User: Which surface of the target does this binder cover? The target is a bacterial bleomycin resistance protein, and the binder is a 63-residue minibinder.
Target sequence: MKNEKHISMKSAVPILRSLDEQKAKAFYVDYLGFKIAGEHRFDAEMPLYMMLYRDGCILHVSEHAGDCQLGGAVRIETNRLKDYYEELLTRCVGKARPRIEEVSWGFMEMCLEDPFGNRIIFCEKL
Starting binder sequence: MESERDEAIRLAKEFMRSMGVRGGIFWINVGDHRWRIRIRRLSDSPDLSDENLEMIVSRERRR

Predicted complex (target, then binder):
């Protein structure tokens, strides 16, 4: 008996708002180390939709006003978070100085803000 | 290189299907190359076979 009758979902793919292609690439690709799977525009002058990944984490960044609003937030579970934090410290990109802390619910957290006001919270269960 | 081109086209078509877009300009990274694919639909058919599409494909250096 197959189990495909059950509704199943996979990981969510967050869509975050971008206002500037170069700033988004500097933050997500050059600083955070995400890779670009692909990019799309309806035409040359139109807003960019960018598909990013790192390992099993998928993230979309969109310049379309209708896709999402500024001030989004995502949590990303990350192993060896303290090592990733040290990696980011070696890549001073503007004023992106992360803070890393243990929080009372048993996680190590590193919260960053992108150039557009989106919050990216890397976390590791302790 | 020809298999990378075909893979980039496949991924652009998959984007069109999954996001419900009718076409546009795609930049897809496959291997060490970045592929620019402009796609325009030639009919209202939902079929994304080549006879229903106008495609212009070129290879760019990554970045």
């Amino acid at each position: 008996m197959k189990n495909e009758k059950h509704i199943s979902m996979k990981s969510a793919v967050p869509i975050l708002r971008s206002l500037d292609e170069q700033k988004a690439k500097a933050f997500y690709v050059d600083y955070l180390g995400f890779k670009i799977a692909g990019e799309h525009r309806f035409d040359a002058e139109m807003p960019l939709y960018m598909m990013l990944y790192r390992d099993g984490c998928i993230l979309h960044v969109s310049e379309h006003a209708g896709d999402c609003q500024l001030g989004g937030a995502v949590r990303i579970e990350t192993n060896r978070l303290k090592d990733y934090y040290e990696e980011l410290l070696t890549r001073c990109v503007g004023k992106a100085r992360p803070r890393i802390e243990e929080v009372s619910w048993g996680f190590m957290e590193m919260c960053l803000e992108d150039p557009f006001g989106n919050r990216i919270i890397f976390c590791e269960k302790l | 290189m020809e298999s990378e081109r075909d893979e980039a086209i496949r991924l652009a078509k998959e984007f069109m299907r999954s996001m419900g877009v009718r076409g546009g300009i795609f930049w897809i990274n496959v291997g060490d190359h970045r592929w620019r694919i402009r796609i325009r639909r030639l009919s209202d058919s939902p079929d994304l076979s080549d006879e229903n599409l106008e495609m212009i494909v070129s290879r760019e250096r990554r970045r």

Advisor: It covers an exposed strand edge and the patch beside it. On the target, the strand runs from Ile36 to Arg41 and leads into a loop at Phe42, Asp43 and Ala44; Tyr49, Met51 and His60 lie on neighbouring strands. The binder's strand 1 pairs with that edge: Ile25 bonds backbone to backbone with the target's Arg41, Trp27 with Glu39, and Asn29 with Ala37. Asn29's side chain also bonds to the backbone of Ile36. Phe15 and Met19, on the binder's helix 1, cover Tyr49, with Phe15 also reaching His40 and Met51. Arg34 and Arg38, on strand 2, form salt bridges with Glu39 and Asp43. All of this, structures and outcomes alike, is computed; nothing here has been measured at the bench.

User: Trial 1 makes M19F on the helix, I25A on strand 1 and R63K at the chain's end. How does it compare with the starting design?

Advisor: It ranks lower, so the starting design remains the parent. Phe19 still covers the target's Tyr49, as Met19 did. Ala25 keeps the backbone bond to Arg41 but loses the side-chain contact with Asp43, probably because it is too short to reach. Residue 63 gives up only a faint touch on the target's Val29 and Asp30. The three mutations come together, so the loss can't be pinned on one.

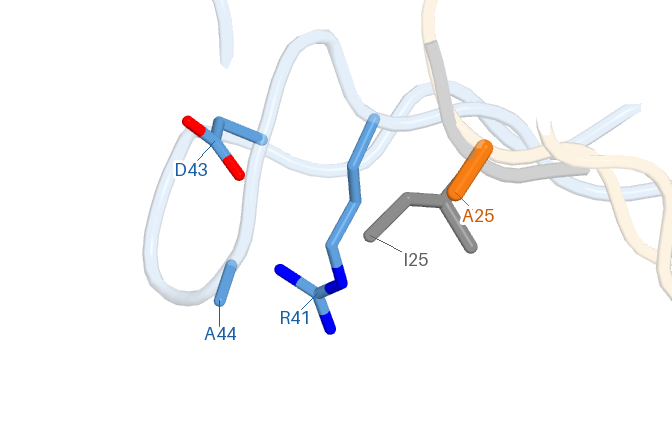
I25A, with the old side chain in gray, the new one in orange and the target's Arg41, Asp43 and Ala44 in blue. Only one of the repeated predictions is pictured each time, with dashes for its possible hydrogen bonds; a bond that most other predictions lack is treated as absent in the text.

User: Trial 2 puts F15N and M19E on the helix, I25T on the strand and R63Y at the end. What happens?

Advisor: The predicted effect is strongly negative, and the parent stays. The model finds no reliable placement for this variant, so its new contacts can't be read. In the parent, Phe15 and Met19 lie against the target's Tyr49. Asn is polar and Glu is charged, so both probably suit that greasy, aromatic patch poorly.

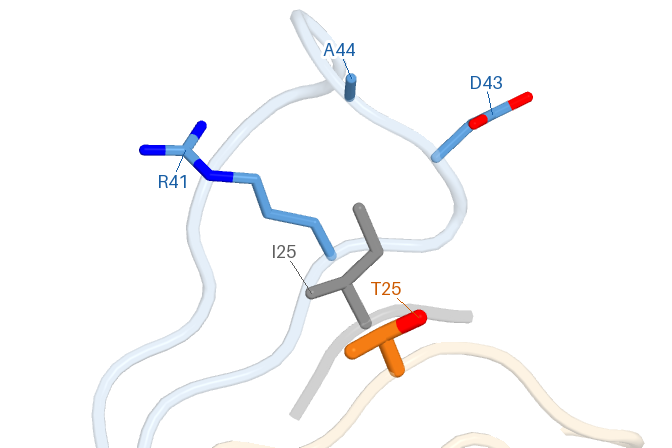
I25T beside the target's Arg41, Asp43 and Ala44.

User: Trial 3 stays on the helix with F15Y and M19L. Does the parent change?

Advisor: Yes: the pair is predicted to be beneficial, and both mutations are carried forward. Tyr15 covers only the target's Met51, where Phe15 also met His40 and Tyr49. Leu19 keeps Tyr49 and adds His40. The contacts are redistributed more than increased, so they don't fully explain the gain. Both replacements do keep a largely nonpolar side chain against the patch, which may be why the swap is tolerated.

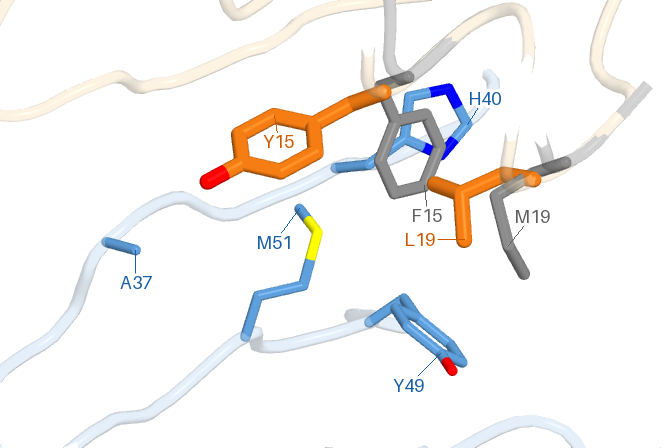
F15Y and M19L beside the target's Ala37, His40, Tyr49 and Met51.

User: Trial 4 changes V21I in the loop before strand 1, plus F26N and W27H on the strand. How does it fare against the new parent?

Advisor: It is predicted to bind far worse, and the parent is kept. Again there is no trustworthy pose to compare. What is at stake is clear from the parent: Val21 touches the target's His40 and Phe42, Phe26 covers His40, and Trp27 lies over Glu39 and Arg41. Asn26 is small and polar, so it likely gives up much of the nonpolar cover on His40, though the three changes can't be separated.

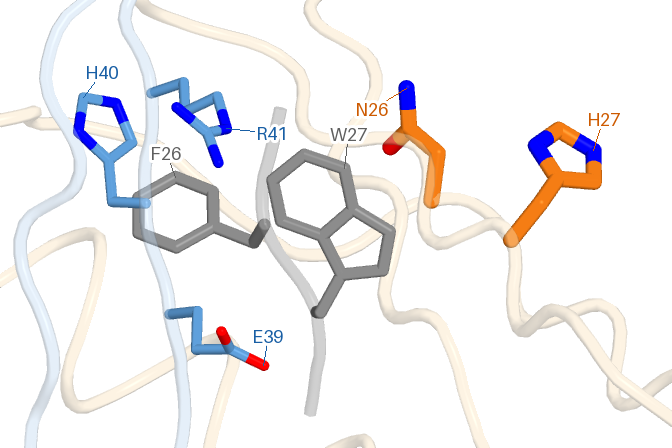
W27H and F26N, laid onto the earlier design's pose, beside the target's Glu39, His40 and Arg41.

User: Trial 5 is gentler on paper: I25L and F26Y, side by side on strand 1. What is the result?

Advisor: Predicted binding is greatly reduced, so neither mutation is kept. Leu25 retains the backbone bond to the target's Arg41 but loses Asp43. Tyr26 still covers His40. Leu has the same size as Ile but branches differently, so side-chain shape may matter at position 25. That accounts for a lost contact, not necessarily for the whole drop.

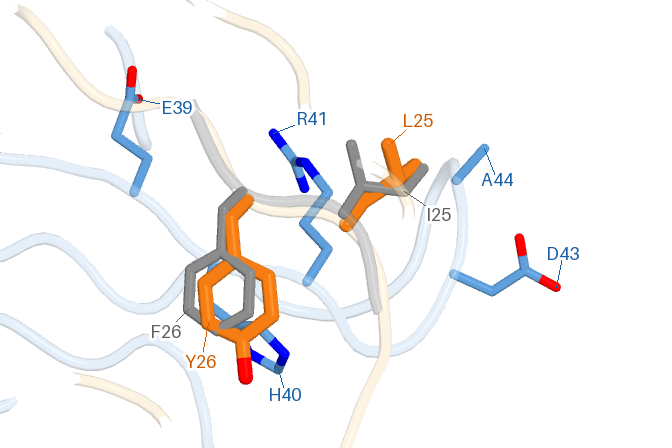
I25L and F26Y beside the target's Glu39, His40, Arg41, Asp43 and Ala44.

User: Trial 6 combines Y15H, L19F and F26L. Better or worse than the parent?

Advisor: Far worse, by prediction, and the parent holds. His15 still meets the target's Met51, and Leu26 still meets His40. Phe19 shifts, leaving His40 and Tyr49 for Met51 and His60, while the unchanged Val21 loses Phe42. The larger ring at 19 may not fit where Leu sat, but the three mutations are entangled.

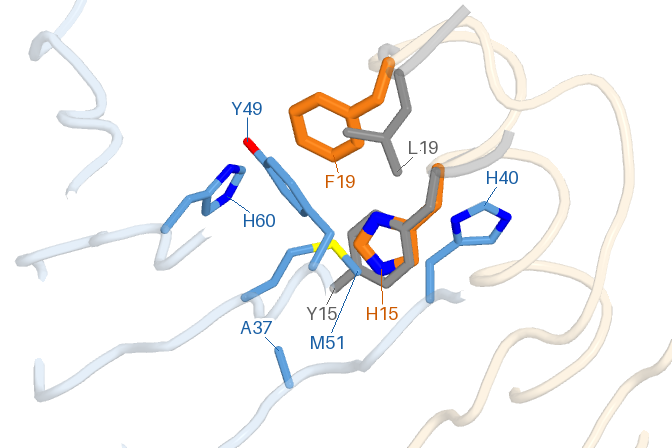
L19F and Y15H beside the target's Ala37, His40, Tyr49, Met51 and His60.

User: Trial 7 gives the loop a side chain with G23Q and enlarges the strand residue with F26W. Where does that land?

Advisor: It ranks lower, and the parent is unchanged. Yet the contacts grow. Position 23 keeps its backbone bond to the target's His40, and Gln's side chain adds a bond to the backbone of Phe42 and touches its ring. Trp26 covers Met51 as well as His40. Nothing in the contacts explains the loss; it simply shows that more contacts need not mean a better prediction.

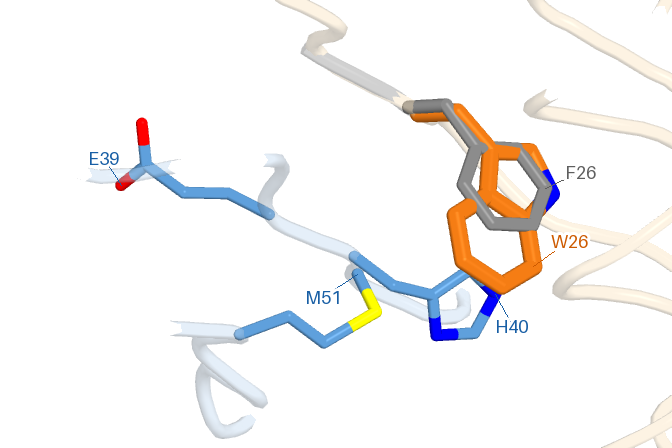
F26W beside the target's Glu39, His40 and Met51.

User: Trial 8 brings L19F, F26Y, I28V and R63K together. What is predicted?

Advisor: A negative effect, so the parent stays. Phe19 covers the target's His40, Tyr49 and Met51, one more than Leu19, and Tyr26 keeps His40. Val28 and Lys63 make only slight contact. Elsewhere, Tyr15's side chain gains a bond to the backbone of Ala37, Arg22 meets Phe42 and Trp27 meets His40. Against that, Val21 loses both His40 and Phe42, and Asn29 loses its backbone pairing with Ala37. Losing part of the strand pairing may outweigh the gains.

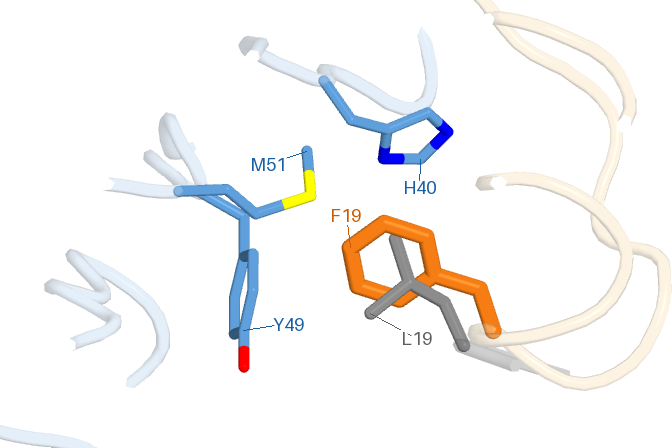
L19F beside the target's His40, Tyr49 and Met51.

User: Trial 9 tries L19V on the helix, G23L in the loop and R34M on strand 2. Does it displace the parent?

Advisor: No, it is predicted to be deleterious. Val19 holds the target's Tyr49 but drops His40, and Leu23 keeps the backbone bond to His40. Met34 has no steady contact, whereas Arg34 forms a salt bridge with Glu39 despite sitting near the like-charged Lys25. Met carries no charge to answer Glu39, a likely part of the cost.

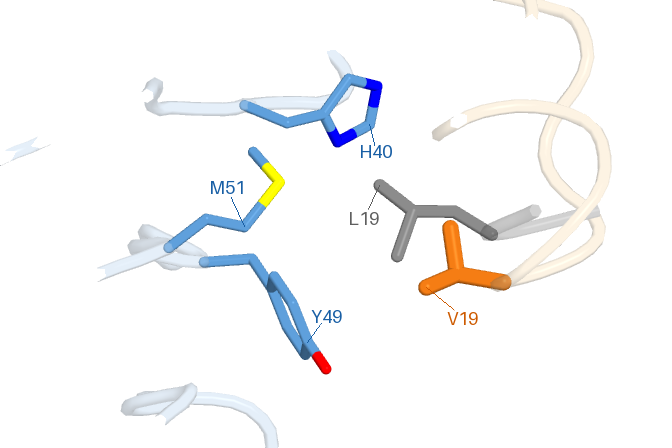
L19V beside the target's His40, Tyr49 and Met51.

User: Trial 10 alters F26M, N29Y, R34E and R63S. How does that compare?

Advisor: It ranks far lower, and the parent carries on. The binder can't be placed with confidence, so only the parent's contacts are a guide: Phe26 on the target's His40, Asn29 bonded to Ile36 and Ala37, and Arg34 paired with Glu39. R34E sets a negative charge where Glu39 is also negative, which probably hurts. With four changes at once, its share is unknown.

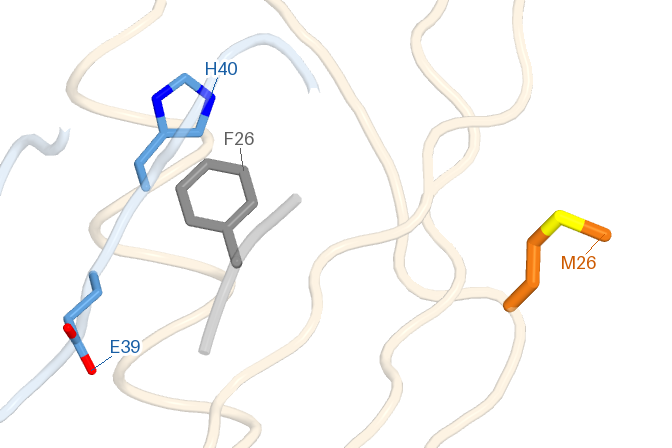
F26M, laid onto the earlier design's pose, beside the target's Glu39 and His40.

User: Trial 11 is L19Q, I25L, N29S and R34I. What does the prediction say?

Advisor: Much worse than the parent, which is retained. Gln19 and Ile34 have no steady contact with the target, and Leu25 again keeps Arg41 but loses Asp43. Ser29 preserves both of Asn29's bonding partners, Ile36 and Ala37, and touches Ala37 too. Tyr15 picks up His40 and Tyr49, while Val21 loses His40. Uncharged Ile34 can't replace the salt bridge to Glu39, one plausible cost among several.

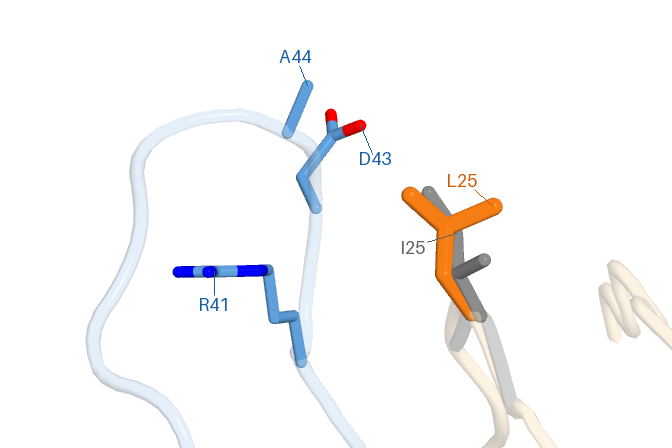
I25L beside the target's Arg41, Asp43 and Ala44.

User: Trial 12 places Y15E on the helix, G23E in the loop and R34L on strand 2. Is the parent beaten?

Advisor: No; predicted binding drops sharply. The model doesn't settle on a pose. The parent has Tyr15 against the target's Met51, Gly23's backbone bonded to His40, and Arg34 paired with Glu39. A charged Glu15 is probably a poor partner for nonpolar Met51, but the other two changes may contribute as much.

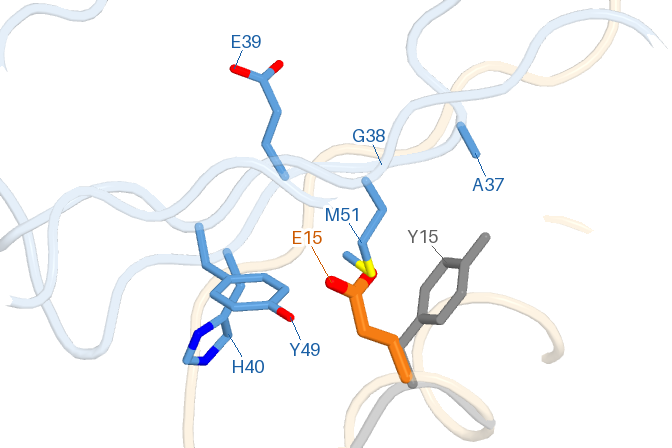
Y15E, laid onto the earlier design's pose, beside the target's Ala37, Gly38, Glu39, His40, Tyr49 and Met51.

User: Trial 13 makes R5E on the helix, V21I in the loop and I39V on strand 2. What now?

Advisor: This one ranks higher and becomes the parent, with Glu5, Ile21 and Val39 carried forward. Positions 5 and 39 have no steady contact with the target before or after. Ile21 keeps His40 but gives up Phe42, while Trp27 gains His40. The contacts roughly balance, so they don't explain the improvement, and no single mutation can claim it.

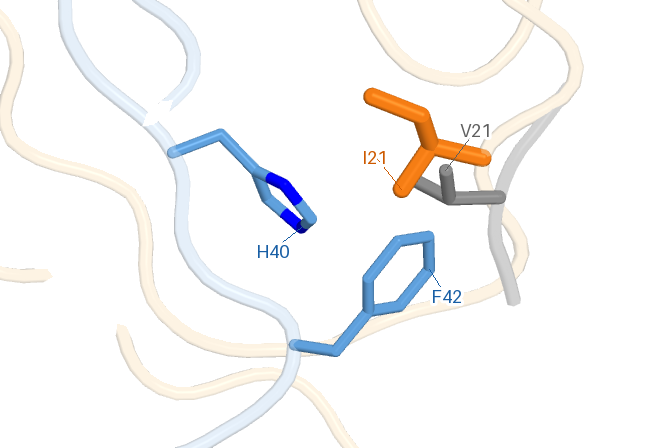
V21I beside the target's His40 and Phe42.

User: Trial 14 pairs Y15N on the helix with G24I in the loop. How does it do against this parent?

Advisor: It is predicted to be strongly deleterious, so Tyr15 and Gly24 stay. No dependable pose emerges. In the parent, Tyr15 covers the target's Met51 and Gly24 lightly touches His40, Arg41 and Phe42. Asn is smaller and more polar than Tyr, so it likely covers Met51 less well; G24I may matter too.

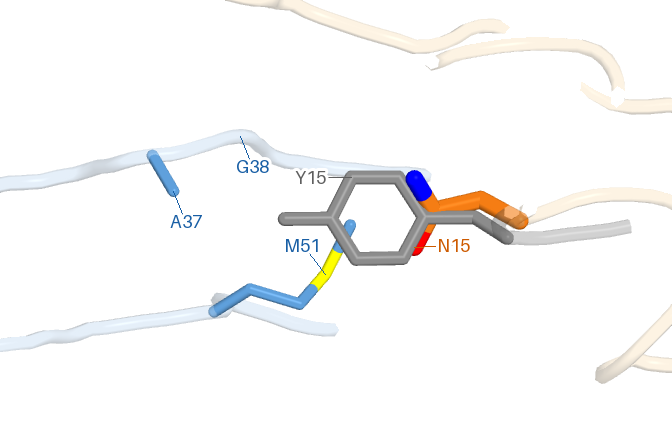
Y15N, laid onto the earlier design's pose, beside the target's Ala37, Gly38 and Met51.

User: Trial 15 has four conservative swaps: E4D and L11M on the helix, R41K on strand 2 and L48I in a loop. Any effect?

Advisor: A positive one: the variant ranks higher, and all four mutations join the parent. None of the original residues steadily touches the target, and only Met11 makes even slight contact, with Ala37. Elsewhere, Ile21 regains Phe42 and Phe26 adds Met51. These gains fit the better prediction, but how the swaps would produce them is not evident.

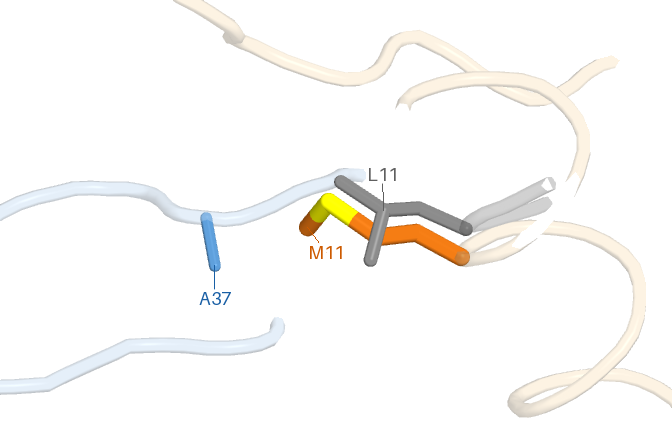
L11M beside the target's Ala37.

User: Trial 16 changes E14D on the helix and R61K near the chain's end. Up or down?

Advisor: Neither: the pair is predicted to be neutral, and the parent keeps Glu14 and Arg61. Neither position steadily contacts the target, before or after, and each swap preserves charge. That probably leaves little to change at the interface.

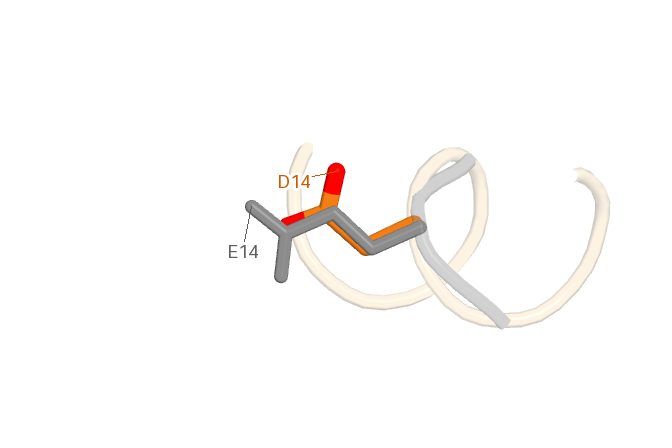
E14D, with no target residue close enough to be drawn.

User: Trial 17 returns to strand 1 with F26M and I28A. What is the verdict?

Advisor: The prediction is far worse, and the parent stands. Met26 keeps the target's His40 but loses Met51. Ala28 touches Ala37 and Gly38 as faintly as Ile28 did, and Arg34 again sits close to the like-charged Lys25. Met is nonpolar but not aromatic, so the missing ring may matter, though I28A could share the blame.

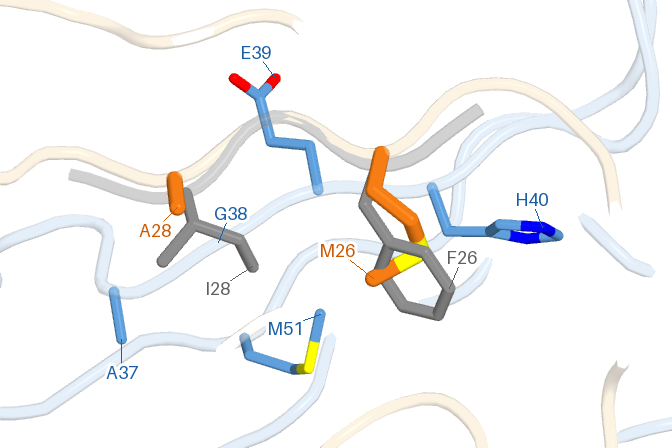
F26M and I28A beside the target's Ala37, Gly38, Glu39, His40 and Met51.

User: Trial 18 combines I21L, F26L, I28F and N29Q. Does it improve on the parent?

Advisor: No, it is predicted to bind much worse. Leu21 loses the target's Phe42 and Leu26 loses Met51, though both still meet His40. Phe28 gains Gly38. Gln29 has no steady contact, so the bonds to Ile36 and Ala37 are gone, and Arg34 is back near Lys25. Gln is longer than Asn and may not fit the same spot, but four mutations share this result.

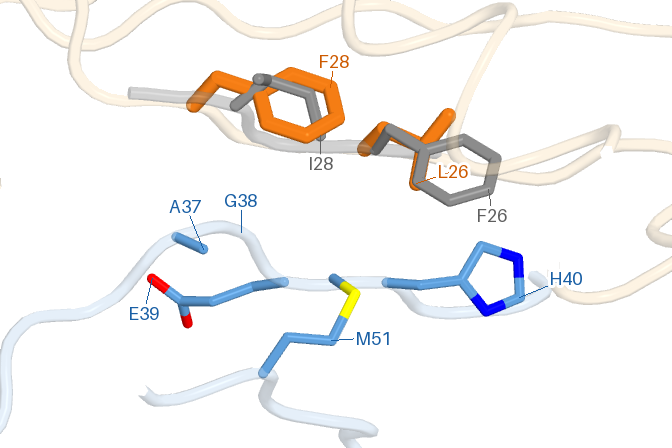
F26L and I28F beside the target's Ala37, Gly38, Glu39, His40 and Met51.

User: So which design comes out on top?

Advisor: The parent set by trial 15, which is predicted to be far better than the starting design. It combines the mutations of trials 3, 13 and 15.
Final binder sequence: MESDEDEAIRMAKEYMRSLGIRGGIFWINVGDHRWRIRVRKLSDSPDISDENLEMIVSRERRR

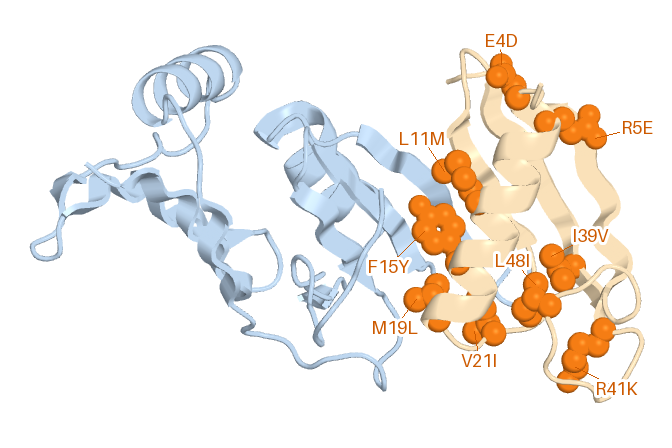
The whole final complex, with the target in pale blue, the binder in pale orange and the side chains that differ from the start as orange spheres.

User: What does this target want from a binder, then?

Advisor: The predictions favor a strand that pairs with the target's exposed edge, flanked by nonpolar side chains and one well-placed positive charge.

On strand 1, keep Ile25, whose backbone pairs with Arg41 while its side chain reaches Asp43; Ala, Thr and Leu all appear in lower-ranked variants. Keep Phe26 over His40 and Met51. Asn, Leu, Met, Tyr and Trp all accompany losses there, so being aromatic is not enough by itself. Trp27 was only tested as His, alongside other changes. Asn29 bonds to Ile36 and Ala37, and Tyr, Ser and Gln all come with large drops, even though Ser keeps those bonds.

On the helix, Tyr15 and Leu19 serve the patch around Met51 and Tyr49. Avoid Asn, Glu or His at 15, and Glu or Gln at 19. Phe and Val at 19 also rank lower in combination, even when Phe adds contacts.

In the loop, Ile21 suits His40 and Phe42, though it also appears in one failed combination. Gly23 and Gly24 are best left alone. On strand 2, Arg34 answers Glu39, and every replacement tried, whether Met, Ile, Leu or Glu, goes with a loss.

Most of these mutations were tested in groups, so treat them as leanings rather than proofs. Two of the three improvements include changes away from the interface, and their contacts don't show why they help.